# A nanobody against the T84–Q94 face of YedF

The binder covers a patch of the bacterial sulfurtransferase-like selenium metabolism protein YedF where a helix runs into a loop. The patch has exposed aromatic rings, polar side chains and accessible backbone, with acidic residues along one edge.

Target sequence: MNAKTMSAQGPTLLIRANCIGRGDDELGLNLMMNFIFHLTKAETVPETIILMNSGVTLASEGSEVLDELRELERRGTSVLVCGTCLNFFNIKDQLKAGHVSNMGEIATTLLDASKVITV

Starting nanobody (VHH): QVKLEESGGGSVQAGGSLRLSCAASGHTSNVANMGWFRQVPGKEREGVARITVRSGMTWYADSVRDRFTISQDNAKNTVYLQMNSLKLEDTAIYYCTLVRFDDGNYDESIQVWGQGTQVTVSS

Co-folded model of the target and the binder:
């Protein structure tokens, strides 16, 4: 069996930037870090985390949340990282968590998800 | 076509500093990123530092973080790599690189490379 013939899946998180919200960039970066830390403390994990735009840096060398993302992967979360974004920033060689994805896969994943949470 | 001209390489003792420059000329529209990779003979080329041209976001390899600083001069299409506290392991050919996209076509990037400049660190 492939696709969605199994039971209901956990949510898909769409992370569109390396920070949460607009306003103060330092605060936004810290909020994202704290949010991802708390995901590792929850009883259940997201089915999928999608990283887009500057959000791809969260999975790249130097990120303060690499351990957290790897922990979520170990617990079953699929981490999809926007390939176009990695190319734009020229950091594909520095990806340290998750897997390189493309817009086709990302669009399909979002359309197939039972619940999408945008961060 | 985009052309990249590197300068600033050379020899230095361990603990010393060098500053590399890379100037882009030609078709510089839609440039997303400029940066530096390096290659030790017999090994794969590895990324060192990059900067997004419009927003100034930077990324560094772990091995050079805190020792190297990438910066840009927006008016001159030029990026710089300040290399401090150089180690023997930093000896390599350093290549400037640039990533651009065709207008409206983000399915494929175009990556351009300079000719490379030798950096040699001695004890």
């Amino acid at each position: 069996m492939n696709a969605k013939t199994m039971s209901a899946q956990g949510p898909t998180l769409l992370i569109r930037a390396n920070c949460i919200g607009r306003g103060d960039d330092e605060l936004g970066l810290n909020l994202m870090m704290n949010f991802i830390f708390h995901l590792t403390k929850a009883e259940t994990v997201p089915e999928t985390i999608i990283l887009m735009n500057s959000g791809v840096t969260l999975a790249s060398e130097g990120s303060e949340v690499l351990d957290e993302l790897r922990e979520l992967e170990r617990r079953g979360t699929s981490v999809l990282v926007c390939g176009t974004c990695l190319n734009f920033f020229n950091i594909k060689d520095q990806l340290k968590a998750g897997h390189v994805s493309n817009m086709g896969e990302i669009a399909t994943t979002l359309l197939d998800a039972s619940k999408v949470i945008t961060v | 076509q985009v052309k990249l001209e590197e300068s600033g390489g050379g020899s230095v003792q361990a603990g010393g500093s060098l500053r590399l420059s890379c100037a882009a000329s030609g078709h510089t529209s839609n440039v997303a990123n400029m940066g530096w990779f390096r290659q030790v003979p017999g090994k794969e080329r590895e990324g060192v530092a990059r900067i997004t041209v419009r927003s100034g976001m930077t990324w560094y390899a772990d091995s050079v973080r805190d020792r190297f600083t990438i910066s840009q001069d927006n008016a001159k299409n030029t990026v710089y790599l300040q290399m401090n506290s150089l180690k023997l392991e930093d000896t390599a050919i350093y290549y400037c690189t640039l990533v651009r996209f065709d207008d409206g076509n983000y399915d494929e990037s175009i990556q351009v490379w300079g000719q490379g400049t030798q950096v040699t660190v001695s004890s």

Numbering is sequential along each chain and follows no antibody scheme. All structures and binding outcomes here come from computation, and none has been measured.

At the start, binder A32, T52, M57 and F101 cover target F88 and F89, while W59 lies against target I91. Binder N33, R50 and V99 gather around target N90, and Y106 and S109 reach target T84 and N87. Each mutant is built on the running best and compared with it.

## Position 50 and the target loop

Should R50N and R54K be adopted, the target is predicted to be held much more tightly. Binder R50 hydrogen bonds to the backbone of target N90, packs against that residue and forms a salt bridge with D93. N50 gives up the salt bridge but bonds to the backbone of both F89 and N90, and binder W59 gains packing and a backbone hydrogen bond at target E61. A short amide may let CDR2 settle closer, although the edits are not tested apart. Position 54 has no steady contact as either residue. Both edits are carried forward.

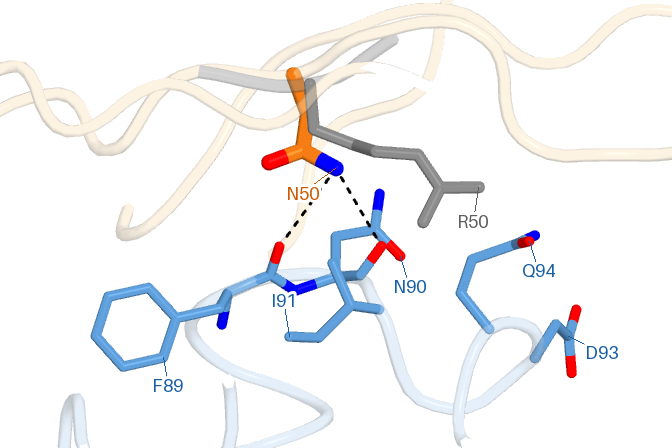
R50N beside target F89, N90 and D93, with the old side chain in gray, the new one in orange and target residues in blue. Here and below, any dashes link polar atoms that lie close in one sampled model; some don't hold up in repeat predictions, and the text doesn't count them.

For the binder carrying N50Y and S109A, predicted association is strongly disfavored relative to the running best. The mutant has no reliable docked structure. Tyrosine puts a bulky ring where binder N50 bonds to the target backbone, and alanine lacks the hydroxyl that S109 offers target N87. Either loss could matter, and both edits are dropped.

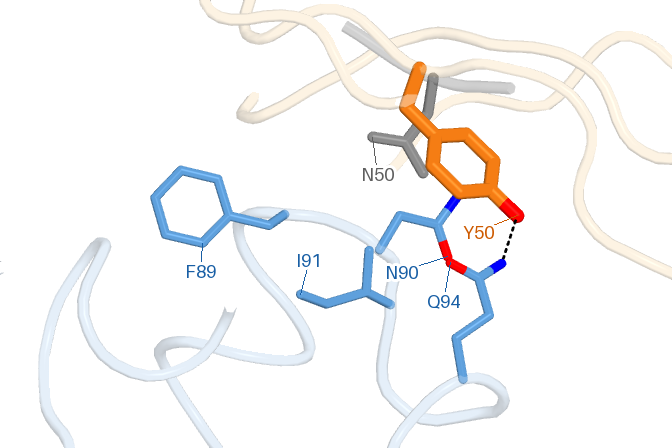
N50Y with target F89, N90 and I91.

## Around the F88 and F89 rings

Predicted affinity after F101R and S109D stands far below that of the running best. Binder F101 packs against target T84 and F88, and S109 bonds to N87. The edits bring charges to this uncharged stretch, where shedding water may be costly, but no dependable pose emerges to check that idea. Neither is kept.

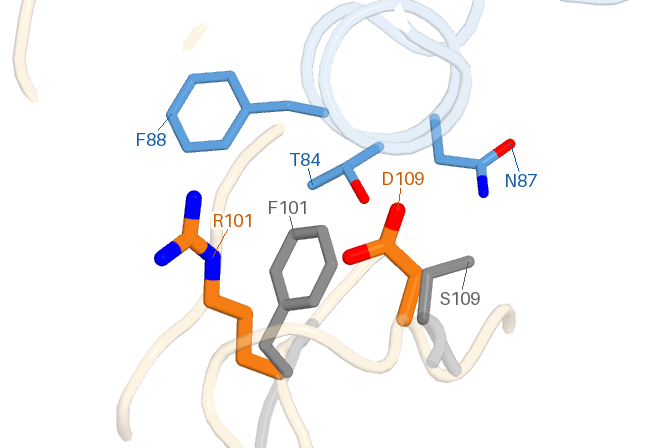
F101R and S109D near target T84, N87 and F88, overlaid on the earlier design's pose.

When A32I and F101E are applied, binding is expected to weaken greatly. Binder I32 still touches target F88, whereas E101 loses the phenylalanine's contacts with T84 and F88. CDR3 rearranges: Y106 trades its backbone bond to target T84 for packing on F88, D107 takes up T84, and S109 stops packing on N87. These mixed changes do not explain so large a drop, and the pair is discarded.

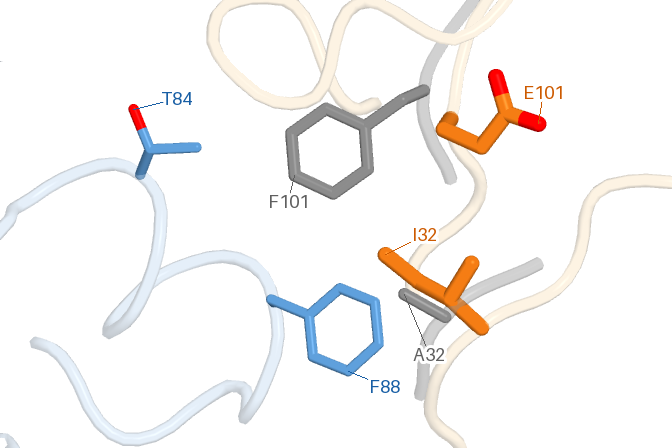
F101E and A32I with target T84 and F88.

Should N33Y and T52W be adopted, the modelled hold on the target becomes much weaker. Binder N33 bonds to the backbone of target F89 and packs on N90, while T52 fits against F88 and F89. Two large aromatics probably overfill this space, and the complex cannot be placed with confidence. The running best is unchanged.

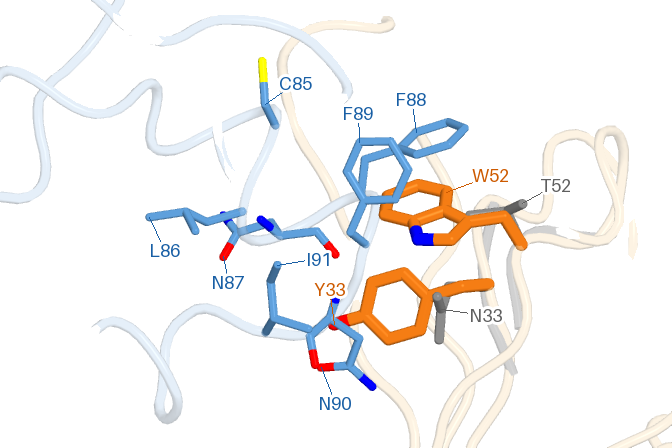
N33Y and T52W by target F88, F89 and N90, superimposed on the earlier design's pose.

For the binder carrying W59T and S109Y, computed association is heavily disfavored. Binder W59 spans target E61, I91 and Q94 and bonds to the E61 backbone, but T59 reaches only I91. Y109 packs on target N87 without the serine's hydrogen bond, and binder Y106 loses its bond to T84. New contacts from framework F37 and G47 to target D93 apparently fail to compensate. Both edits are set aside.

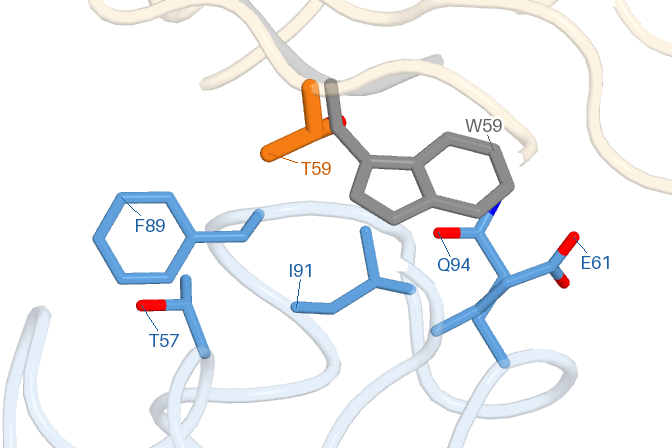
W59T with target E61, I91 and Q94.

## CDR3 and the T84–F88 helix

Predicted affinity after T97I and F101S stands above that of the running best. Binder position 97 only grazes target N90 before and after, and S101 gives up the packing on T84 and F88. Binder Y106 now packs on F88 and moves its backbone bond from T84 to N87, D107 bonds to T84, and S109 eases off N87.

Removing the ring may let CDR3 reseat. However, a similar shift accompanies A32I with F101E, so the shift alone cannot account for the gain, and T97I may contribute. Both edits join the running best.

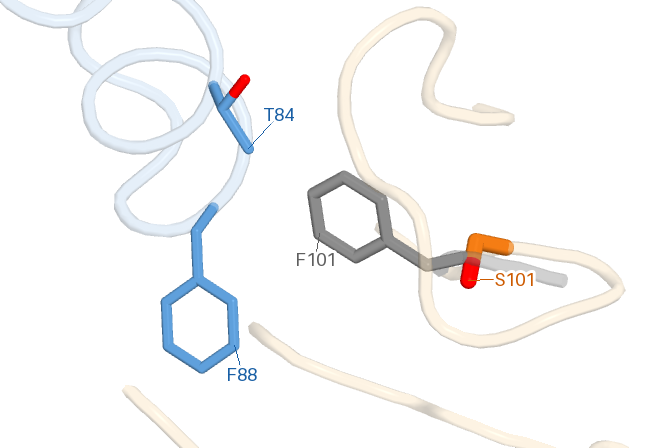
F101S with target T84 and F88.

When E108Y and S109G are applied, binding should weaken sharply, according to the prediction. Binder E108 has no steady contact and Y108 merely brushes target N87, while G109 loses the serine's light touch there. Further away, binder N50 loses its bond to the F89 backbone and T52 leaves F88, though D62 gains a bond to the backbone of target G62. A more flexible CDR3 might unsettle the whole fit. Neither edit is retained.

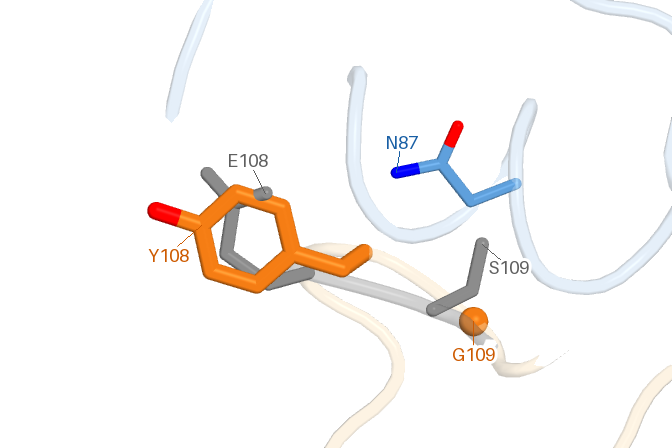
S109G and E108Y near target N87.

Should A32V and E108T be adopted, the target is expected to be held far more weakly. No trustworthy pose results. Binder A32 sits against target F88, where a branched side chain may be awkward, although isoleucine keeps that contact in the A32I mutant. E108 has no steady contact to lose, so the contacts leave the cause unclear. The edits are dropped.

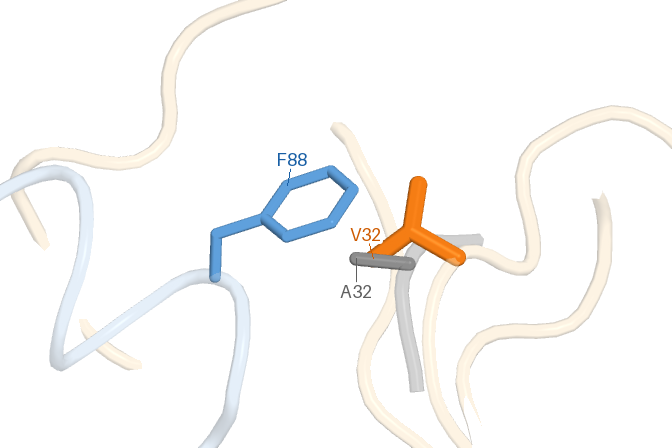
A32V beside target F88.

For the binder carrying N33M and D107Y, modelled association is strongly disfavored. Methionine cannot replace the hydrogen bond from binder N33 to the target F89 backbone. Tyrosine removes the compact carboxylate of D107, a residue that bonds to target T84 and, through its backbone, to N87. Both anchors are plausibly disturbed, and no convincing complex forms. The running best stays.

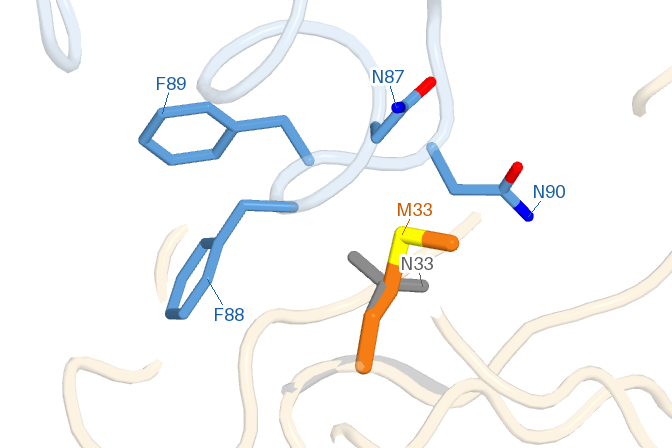
N33M near target F88, F89 and N90, laid over the earlier design's pose.

Computed affinity after T52L and Y106V falls well below that of the running best, with no reliable pose. Binder T52 and Y106 both pack on target F88, and T52 also meets F89. Leucine is larger than threonine and valine much shorter than tyrosine, so the fit around F88 probably suffers even though both replacements are hydrophobic. Neither is carried forward.

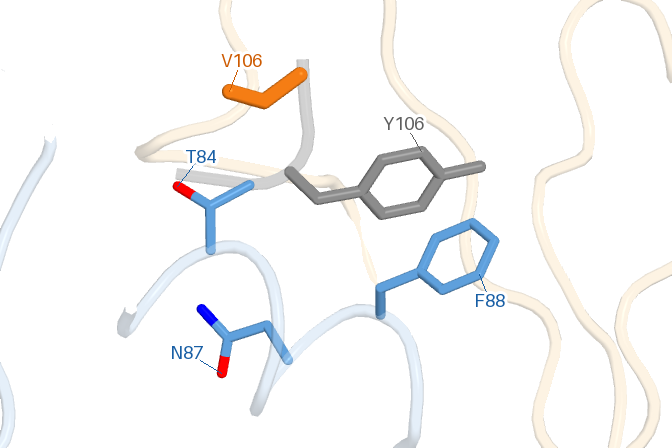
Y106V with target T84, N87 and F88.

## The F89–N90 backbone and the E61 edge

When N33K and N50F are applied, binding is predicted to weaken greatly. These edits remove both binder asparagines that bond to the target backbone at F89 and N90. Lysine can donate hydrogen bonds but is long and charged, and the phenylalanine ring offers no equivalent bond. The docking becomes uncertain, and the pair is rejected.

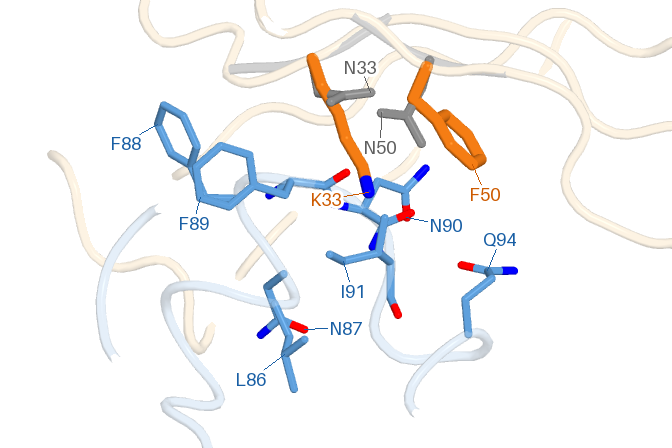
N33K and N50F around target F89 and N90, overlaid on the earlier design's pose.

Should N33V and W59S be adopted, the computed hold on the target becomes far weaker. Valine has no polar group for the target F89 backbone, and serine is too small to span E61, I91 and Q94 as binder W59 does. Either could explain why no dependable pose is found. Both are discarded.

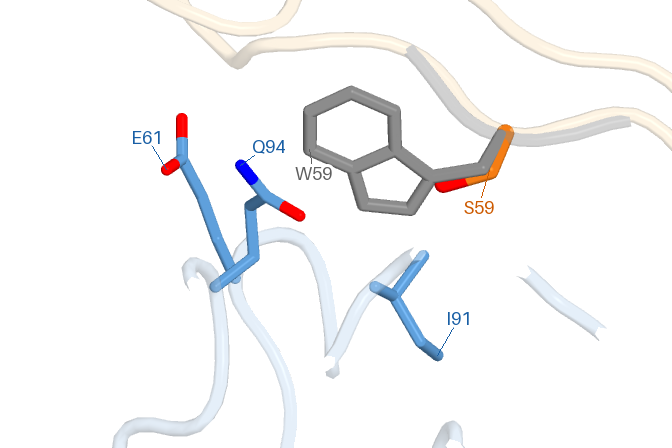
W59S with target E61, I91 and Q94, shown on the earlier design's pose.

For the binder carrying V99I and Q111M, predicted association is much less favorable than for the running best. In that design, binder V99 packs on target N90 and Q111 hydrogen bonds to it. Isoleucine adds bulk and methionine removes the amide, which may leave N90 crowded and short of a polar partner. The mutant cannot be docked confidently and is not kept.

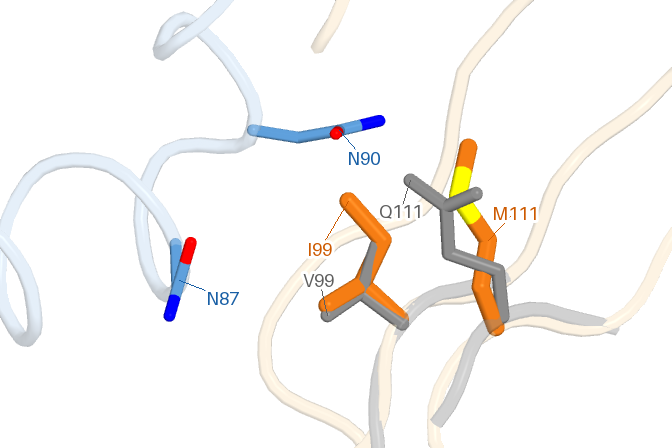
Q111M and V99I near target N87 and N90, superimposed on the earlier design's pose.

Expected affinity after A32W and N33V stands far below that of the running best. Tryptophan greatly enlarges the binder side chain facing target F88, and valine removes the neighboring bond to the F89 backbone. CDR1 likely no longer fits, though the lack of a credible pose leaves this an inference. The edits are set aside.

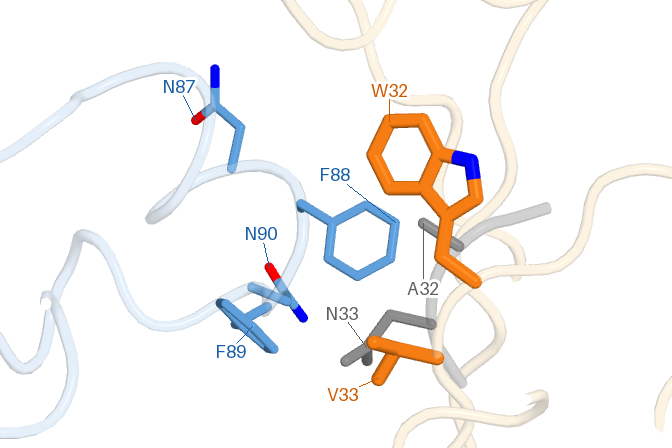
N33V and A32W by target F88, F89 and N90.

When N50R and Q111N are applied, modelled binding weakens sharply, and no reliable complex is obtained. Restoring the starting arginine removes the amide with which binder N50 bonds to the target F89 and N90 backbone. N111 keeps an amide but may be too short to reach N90. The result agrees with a preference for N50 without isolating it. Neither edit stays.

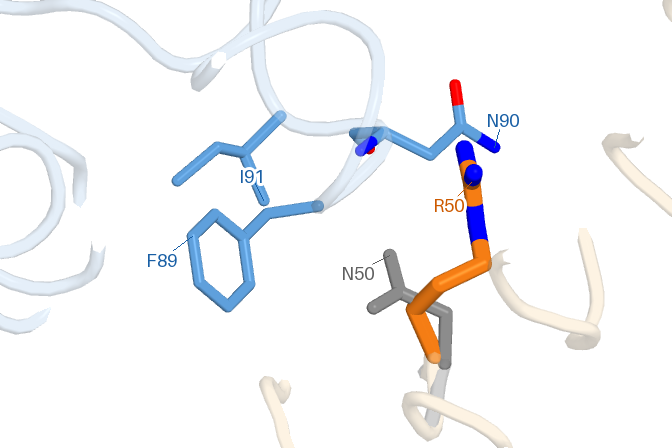
N50R with target F89, N90 and I91, laid over the earlier design's pose.

Should N33Y and Y106D be adopted, the target is predicted to be held much more weakly. Binder position 33 exchanges a small backbone-binding amide for a ring, while position 106 exchanges the ring covering target F88 for a carboxylate. Each seems poorly matched to its surroundings, and the pose is unresolved. The running best is retained.

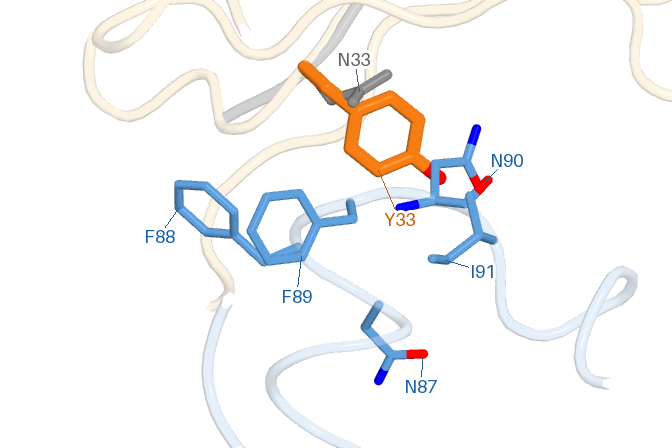
N33Y near target F88, F89 and N90, overlaid on the earlier design's pose.

For the binder carrying W59I and E108T, computed association is disfavored relative to the running best. Binder I59 packs on target F89 and I91 but lacks the tryptophan's contacts with E61 and Q94, and N50 loses both backbone bonds. Position 108 has no steady contact either way. This suggests that W59 also helps seat CDR2, although an indirect effect of E108T remains possible. Both edits are dropped.

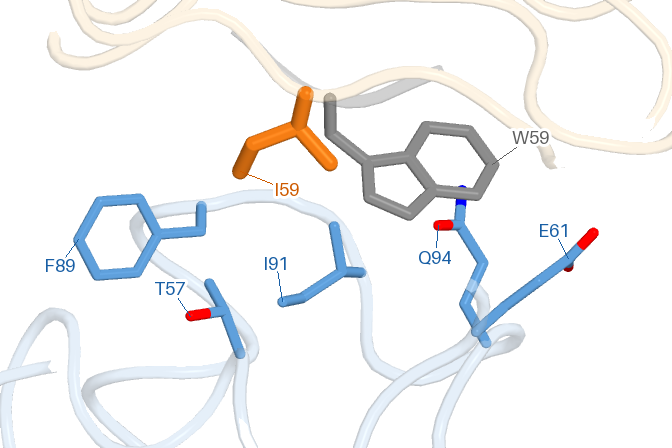
W59I with target E61, F89, I91 and Q94.

## The whole interface

The best design overall carries R50N, R54K, T97I and F101S. It is predicted to bind far better than the start, and its modelled interface is moderately confident.

Final sequence: QVKLEESGGGSVQAGGSLRLSCAASGHTSNVANMGWFRQVPGKEREGVANITVKSGMTWYADSVRDRFTISQDNAKNTVYLQMNSLKLEDTAIYYCILVRSDDGNYDESIQVWGQGTQVTVSS

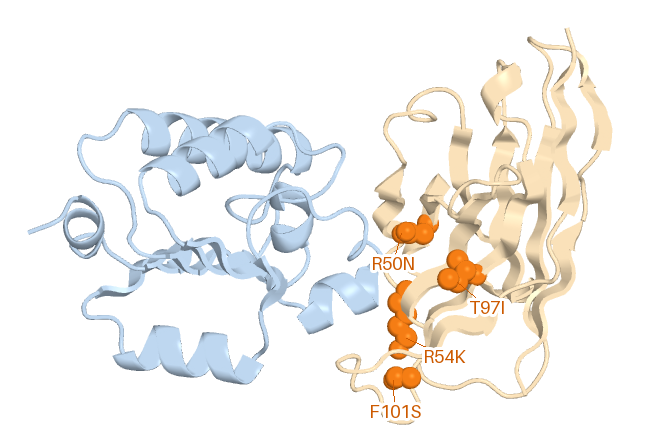
The final complex, with the target in pale blue, the binder in pale orange and side chains that differ from the start as orange spheres.

Because every mutant pairs two edits, preferences at single positions remain inferences. The predictions favor short amides at binder N33 and N50 to bond with the target backbone at F89 and N90, with V99 and Q111 engaging N90. They favor small residues at A32 and T52 against the target's rings, M57 over S54 and F89, and the broad indole of W59 across E61, I91 and Q94. In CDR3, they favor an aromatic Y106 on target F88 and a short hydrogen-bond acceptor, D107, at T84, with both residues' backbones bonding to N87.

The binder changes to avoid, on these predictions, are added bulk at 32, 33, 50 or 52, a smaller residue at 59 or 106, and charge at 101. Replacing E108 or S109 also appears only in weaker predicted binders, despite their sparse contacts in the final design. A salt bridge to target D93 seems dispensable, while a close, hydrogen-bonded fit to the F89–N90 backbone is what the predictions most consistently favor.